Designing a minibinder for S-adenosylmethionine decarboxylase

The starting design is a 63-residue minibinder that lies across the strands of S-adenosylmethionine decarboxylase from Rhizobiaceae. Every structure and binding outcome here is a computer prediction, and none has been measured.

Target sequence: MGELRSHRLSAVVSAPDEILNASADSLLTLARQAVADAELTTISWAKADFEPQGASIILLLQESHVALHAWPEYGKLTVDIHVCDFNRDNLGRARQVAEALSFADRYPDNRGLWSVQTMRGDGP

Starting binder: RDLYSHRHITITTKYEDDPERNRYKIDVEITITGPRPKNQPGEESPDGLYTPRHNVTYYLPRR

Backbone model:
């Protein structure tokens, strides 16, 4: 198979209060570490802290992105990981990022909340 | 209007073929929409939500 493919991994997971109430800068640090540990390269990022609470961040990766939304009022973290197989198979690396952002050690039921979708590689 | 109901991220990606340099040009626009972010600049939309824009260009080798 030589065609471009992409993988989307998403979940709405429970997370500790220290994560849900973290600043956007702290969420970026968490996400950058997860991405680096999975051997993916961060190119750029965007962030927002909201009033009265909550933060959103996105990491732009090579052909990919990782987005987090912290919802303290619902006790939930929204995670969206989209990787493209431009020059290699990145599903395994995306699964590593998802594992790092799952908080399954403290919330074991989070492991079952992930959705994984593989699509043919229609570029933008 | 409920400002919290409009919290989201939008990513628009455009690929341009650059065969002379054996690469793709990738233009990405990222927007984050939500209630007024503390200490974050951005344009306020007509409905009172902030939608700052972040534009990034990078290149990938062509297969």
């Amino acid at each position: 198979m030589g065609e471009l493919r992409s993988h989307r991994l998403s979940a709405v997971v429970s997370a500790p209060d220290e994560i849900l109430n973290a600043s956007a800068d702290s969420l970026l640090t968490l996400a950058r570490q997860a991405v680096a540990d999975a051997e993916l390269t961060t190119i750029s990022w965007a962030k927002a802290d909201f009033e009265p609470q909550g933060a959103s961040i996105i990491l732009l990766l090579q052909e990919s992105h990782v987005a987090l939304h912290a919802w303290p009022e619902y006790g939930k973290l929204t995670v969206d990981i989209h990787v493209c197989d431009f020059n290699r198979d990145n599903l395994g690396r995306a699964r590593q990022v998802a594992e790092a952002l799952s908080f399954a050690d403290r919330y074991p039921d989070n492991r079952g909340l992930w959705s994984v979708q593989t699509m043919r590689g229609d570029g933008p | 209007r409920d400002l919290y109901s409009h919290r989201h991220i939008t990513i628009t990606t455009k690929y341009e073929d650059d065969p002379e340099r054996n690469r793709y040009k990738i233009d990405v626009e990222i927007t984050i929409t939500g209630p007024r972010p503390k200490n974050q600049p951005g344009e306020e939309s007509p409905d009172g939500l902030y939608t700052p824009r972040h534009n990034v260009t990078y290149y990938l080798p062509r297969r």

The binder's Ile9, Ile11 and Ile30 gather around the target's Ile58, while its Val28 and Val56 meet the target's Leu60. On one side, binder Arg7 and Pro35 rest against the target's Phe50. On the other, binder Tyr58 and Leu60 reach the target's Gln62 and Glu63. All mutations are in the binder, and each candidate is made from the current lead and compared with it.

Q: Binder loop residue Pro37 grazes the target's Ala48, Asp49 and Phe50. Would the P37F candidate outcompete the starting design?

A: Plausibly not; they are predicted to be evenly matched. Phe37 packs against the target's Ala48 and Phe50, and neighbouring binder residues gain contacts, but these bring no clear benefit. The starting design remains the current lead.

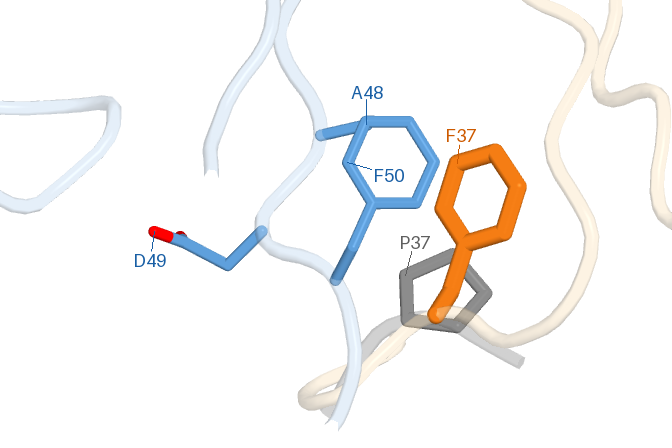
P37F beside the target's Ala48, Asp49 and Phe50, with the old side chain gray, the new one orange and target residues blue. The close-ups each come from a single predicted structure, whose polar contacts are dashed; a bond that most other predictions lack is treated as absent in the text.

Q: His54, on a binder strand, leans on the target's Ala46. Is the H54S candidate going to bind worse?

A: Yes, it is predicted to, and it is dropped. No reliable pose emerges. Serine may be too short to cover the surface that the histidine ring reaches.

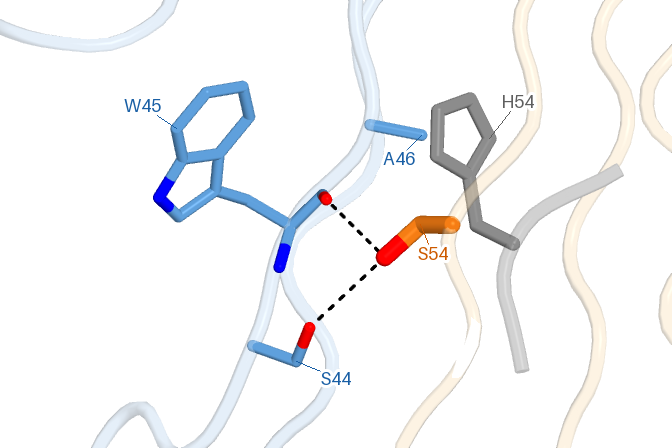
H54S near the target's Ser44, Trp45 and Ala46.

Q: Binder strand residue Tyr58 packs against the target's Ile43 and Gln62 and hydrogen-bonds to the Glu63 backbone. Binder Pro61 just brushes the target's Phe86. True or false: Y58M/P61A would boost affinity.

A: False; predicted affinity goes down, so neither mutation is kept. The binder's placement becomes uncertain. Methionine lacks tyrosine's ring and hydroxyl, and alanine loosens the backbone, so either could be responsible.

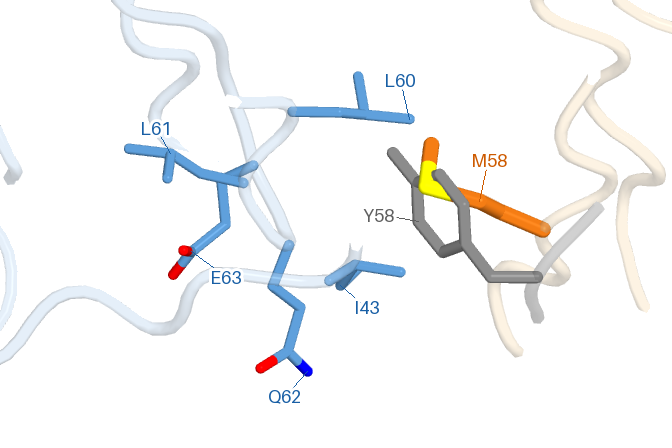
Y58M with the target's Ile43, Gln62 and Glu63.

Q: Would P37S, replacing the binder proline that skims the target's Ala48 to Phe50, disrupt binding?

A: No, modelled binding looks undisturbed, and the lead stays. Ser37 hydrogen-bonds to the target's Glu51. With large and small replacements both tolerated, this loop position seems permissive.

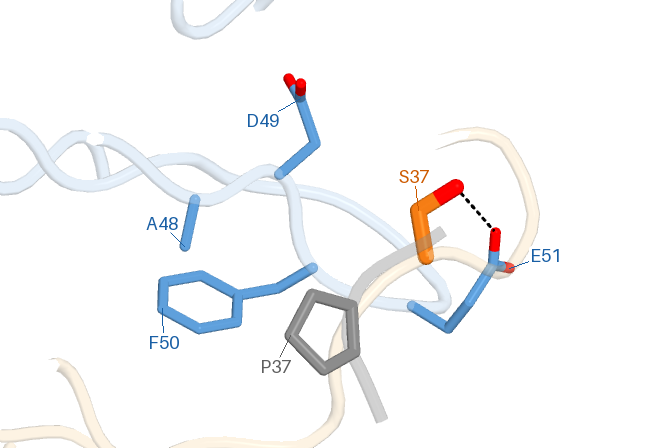
P37S alongside the target's Ala48, Asp49, Phe50 and Glu51.

Q: On the binder's strands, Thr13 has no steady contact, while Leu60 lies against the target's Gln62, Glu63 and Phe86. Tell me if T13K/L60S compromises binding.

A: No, predicted binding is intact, though no better, and the pair is set aside. Lys13 only grazes the target's Leu60, and Ser60 makes no lasting contact. The leucine's packing appears dispensable, unless the lysine compensates.

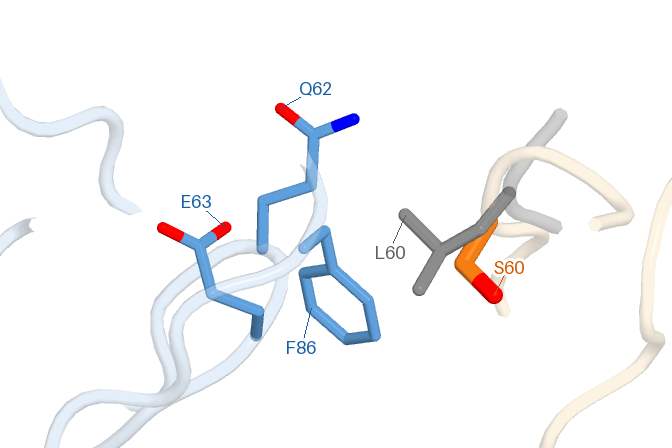
L60S near the target's Gln62, Glu63 and Phe86.

Q: Leu3, in the binder's N-terminal loop, has no steady hold on the target. Would the L3P candidate outcompete the current lead?

A: Yes, it is predicted to, and it becomes the lead. Pro3 packs against the target's helical Tyr74 and hydrogen-bonds to it through its own backbone, while binder Tyr4 gains contact with the target's Tyr74 and Thr78. The mutation may help this end of the chain settle against the target.

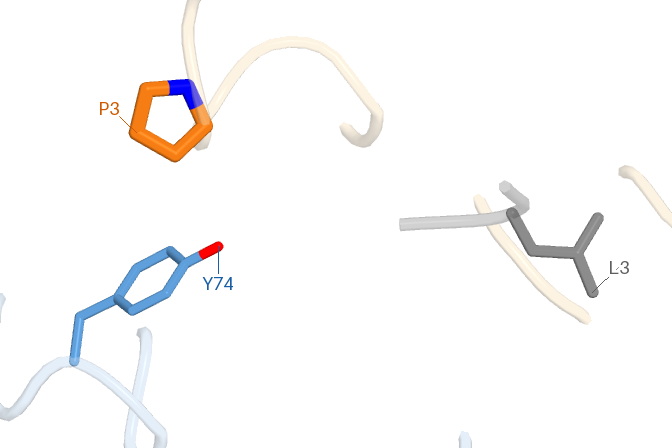
L3P by the target's Tyr74, with the old binder laid onto the new pose.

Q: Binder Tyr58 still sits on the target's Ile43 and Gln62 and bonds to the Glu63 backbone. Is the Y58L candidate going to bind worse?

A: Yes, the prediction is worse, and tyrosine stays. No dependable pose is found. This single mutation suggests that greasy bulk is insufficient here: the ring, the hydroxyl or both probably matter.

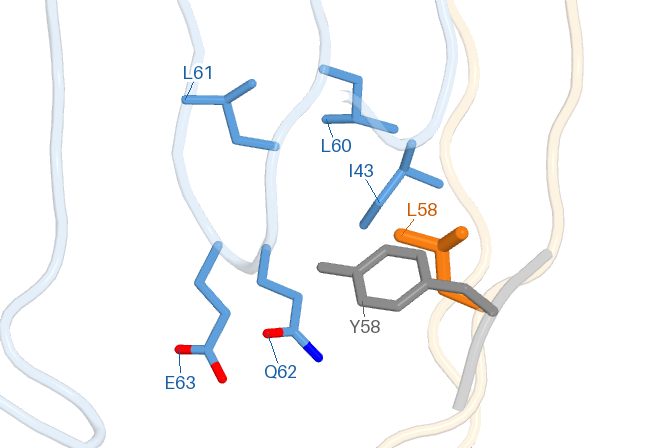
Y58L, laid onto the earlier design's pose, with the target's Ile43, Gln62 and Glu63.

Q: Binder strand residue Thr33 brushes the target's Phe50, and binder loop residue Arg36 pairs backbone to backbone with the target's Glu51. True or false: T33S/R36P would boost affinity.

A: False; predicted affinity falls steeply, and the candidate, which has no convincing pose, is discarded. Proline lacks a backbone NH and restricts the chain, which could spoil the pairing. Serine also favors strands less than threonine, so the blame cannot be assigned.

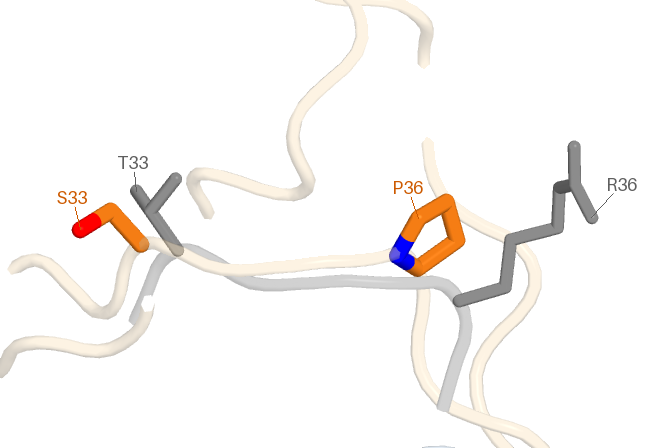
T33S/R36P, with no target residue close enough to be drawn.

Q: Binder strand residue Ile32 covers the target's Ala46, Lys47, Ala48 and Phe50, while binder Tyr58 holds the target's Ile43, Gln62 and Glu63. Would I32Q/Y58F disrupt binding?

A: Yes, predicted binding is severely disrupted, and the lead is unchanged. The binder finds no settled position. Glutamine brings a polar amide to a largely nonpolar patch, and phenylalanine removes a hydrogen-bonding hydroxyl. Either or both could explain the loss.

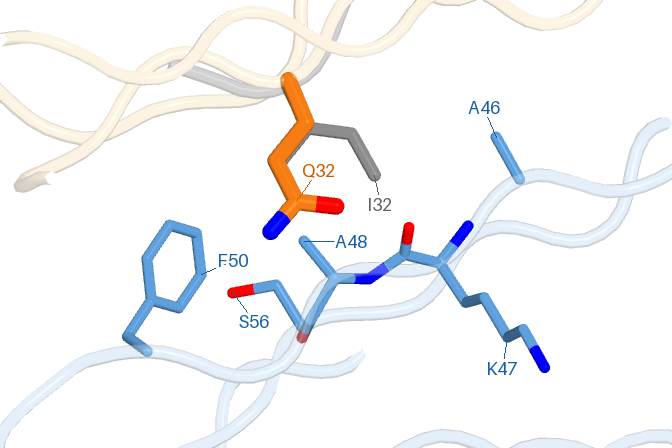
I32Q, laid onto the earlier design's pose, by the target's Ala46, Lys47, Ala48 and Phe50.

Q: Binder strand residue Ile26 makes no steady contact, and binder Pro37 lightly touches the target's Asp49, Phe50 and Glu51. Tell me if I26V/P37L compromises binding.

A: It doesn't; it strengthens predicted binding, and both mutations join the lead. Leu37 packs against the target's Phe50, while Val26 stays off the interface. The nonpolar contact may help, but Phe37 also reached that ring without benefit, so an internal effect of Val26 remains possible.

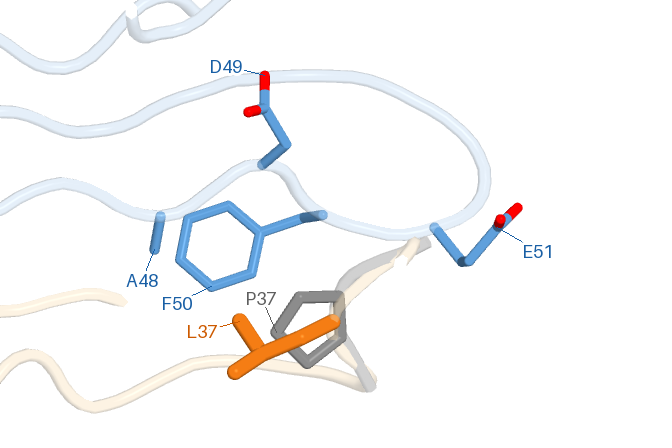
P37L next to the target's Ala48, Asp49, Phe50 and Glu51.

Q: Binder strand residue Val56 nestles against the target's Ser44 and Leu60. Would the V56S candidate outcompete the current lead?

A: No, it is predicted to lose, so valine stays. Ser56 hydrogen-bonds to the target's Ser44, and binder Lys38 gains a salt bridge to the target's Glu51. However, packing on the target's Leu60 disappears, as do the binder's Pro3 hydrogen bond and Pro35 contact. The polar gains probably cannot replace the nonpolar fit.

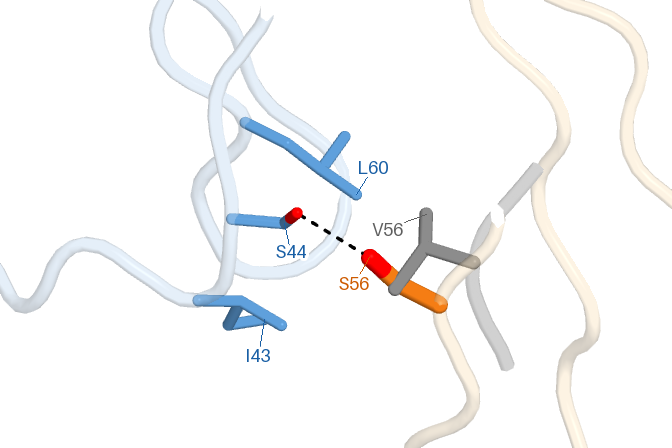
V56S with the target's Ile43, Ser44 and Leu60.

Q: Binder loop residue Tyr4 rests on the target's Trp71 and Tyr74, and binder Leu60 on its Gln62 and Glu63. Is the Y4F/L60Y candidate going to bind worse?

A: Yes, worse in the prediction, and it is dropped. Phe4 keeps both aromatic partners and adds the target's Val12, but binder Pro3 loses its hydrogen bond. Tyr60 trades the leucine's partners for the target's Phe86. Since serine was tolerated at 60, awkward bulk is a likelier cause there than lost packing, though Phe4 may also contribute.

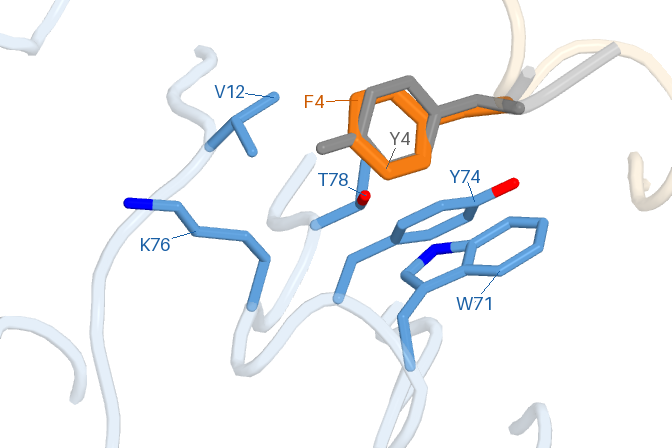
Y4F among the target's Val12, Trp71 and Tyr74.

Q: Pro52, on a binder strand, makes no lasting contact with the target. True or false: P52V would boost affinity.

A: True, predicted affinity goes up, and this becomes the lead. Val52 only skims the target's Lys47 and Ala48, but binder Lys38 and Gln40 gain hydrogen bonds to the backbones of the target's Pro52 and Lys47, respectively. Valine suits a strand better than proline and may let the nearby loop seat more closely.

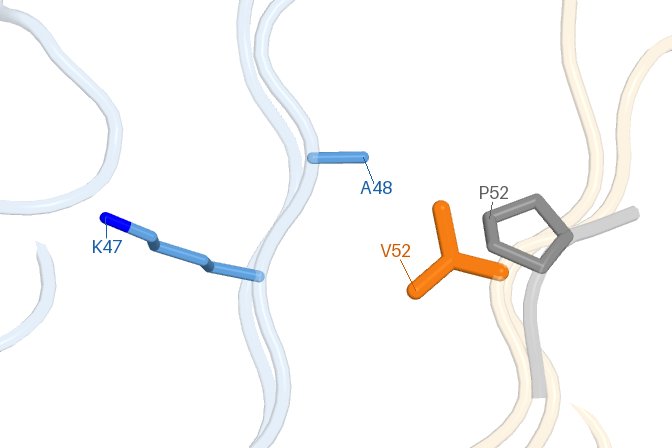
P52V near the target's Lys47 and Ala48.

Q: Binder Tyr4 now lies against the target's Val12, Trp71 and Tyr74, and binder Arg36 packs and pairs backbones with the target's Glu51. Would Y4I/R36E disrupt binding?

A: No, computed binding is about level, and the lead stands. Glu36 keeps both interactions despite the reversed charge, suggesting that the backbone is what counts. Ile4 loses contact, while binder Arg7 gains possibly compensating hydrogen bonds to the target's Ser56 and Ala55 backbone.

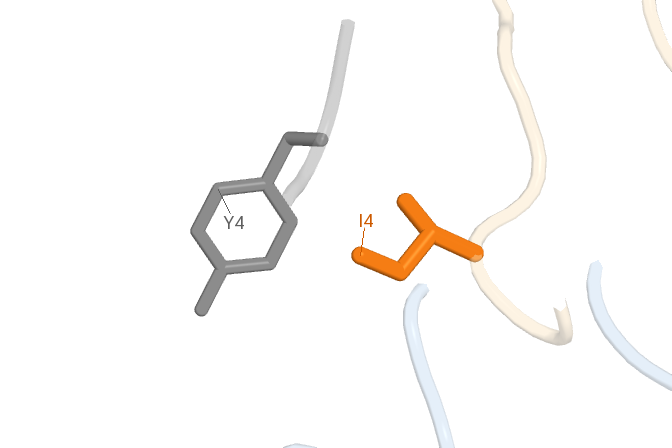
Y4I, with the old binder laid onto the new pose and no target residue near enough to draw.

Q: Binder Pro3 packs against the target's Tyr74. Tell me if P3S compromises binding.

A: No, predicted binding holds level, and the lead keeps proline. Ser3 has no steady contact, and binder Tyr4 and His6 leave the target's Trp71, while binder Arg7 again bonds to the target's Ala55 and Ser56. Proline therefore seems inessential in this design, and its contact alone may not explain the earlier gain.

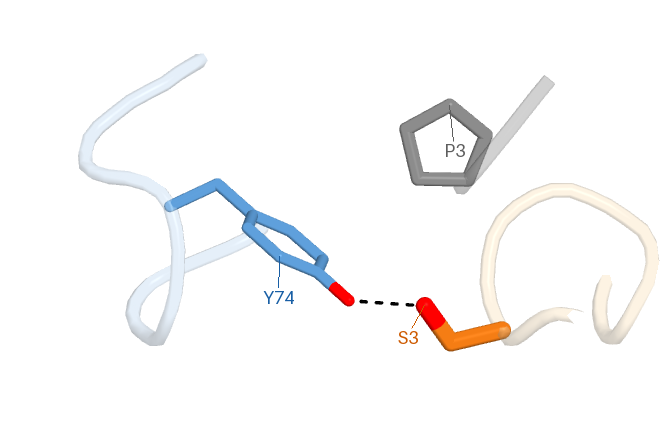
P3S by the target's Tyr74, with the old binder laid onto the new pose.

Q: Binder strand residue Tyr24 just reaches the target's Pro124. Would the Y24F candidate outcompete the current lead?

A: Plausibly not; the predictions are about even, and tyrosine stays. Phe24 makes the same light contact, so the hydroxyl seems to add little.

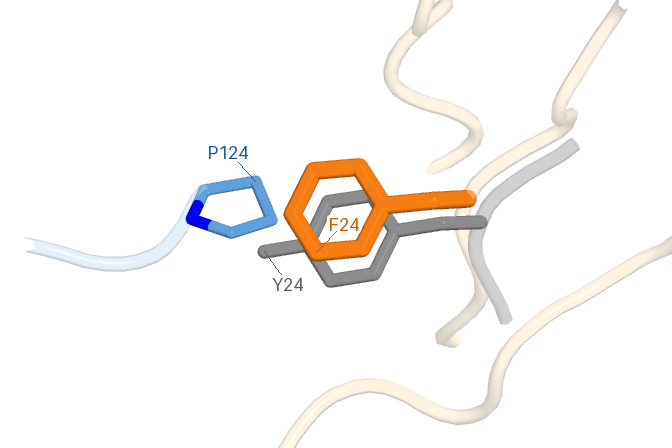
Y24F beside the target's Pro124.

The best design overall carries L3P/I26V/P37L/P52V. It has a confidently modelled interface and is predicted to bind far better than the starting design.

Final binder: RDPYSHRHITITTKYEDDPERNRYKVDVEITITGPRLKNQPGEESPDGLYTVRHNVTYYLPRR

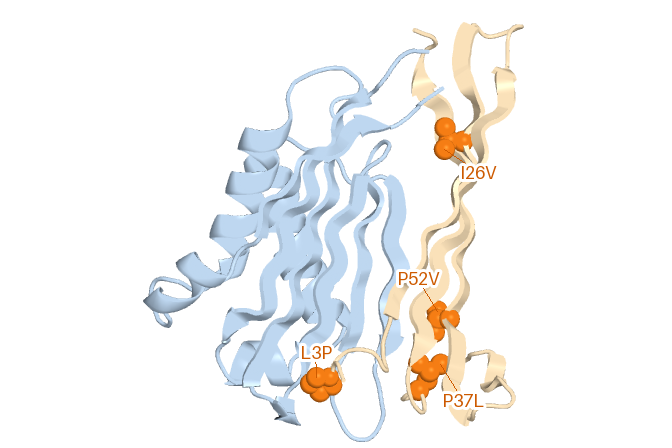
The whole final complex, with the target pale blue, the binder pale orange and the side chains that differ from the start as orange spheres.

For this target, the predictions favor nonpolar side chains against its strands. Binder Ile9, Ile11 and Ile30 cover the target's Ile58, and binder Arg7 spans its Phe50 and Trp71, although none was varied. Beside them, the predictions support tyrosine at binder position 58, histidine at 54, valine at 56 and, less certainly, isoleucine at 32. Small polar replacements at 54 and 56 and aliphatic ones at 58 are best avoided.

Along the target's Lys47 to Pro52, the predictions favor a binder loop able to form backbone hydrogen bonds, with valine rather than proline at binder position 52. Leucine at 37 with valine at 26 also helps. Proline at 36 and tyrosine at 60 are suspect, though neither was tested alone. Binder positions 3, 4 and 24 appear more forgiving, and extra contacts there or elsewhere do not by themselves promise stronger predicted binding.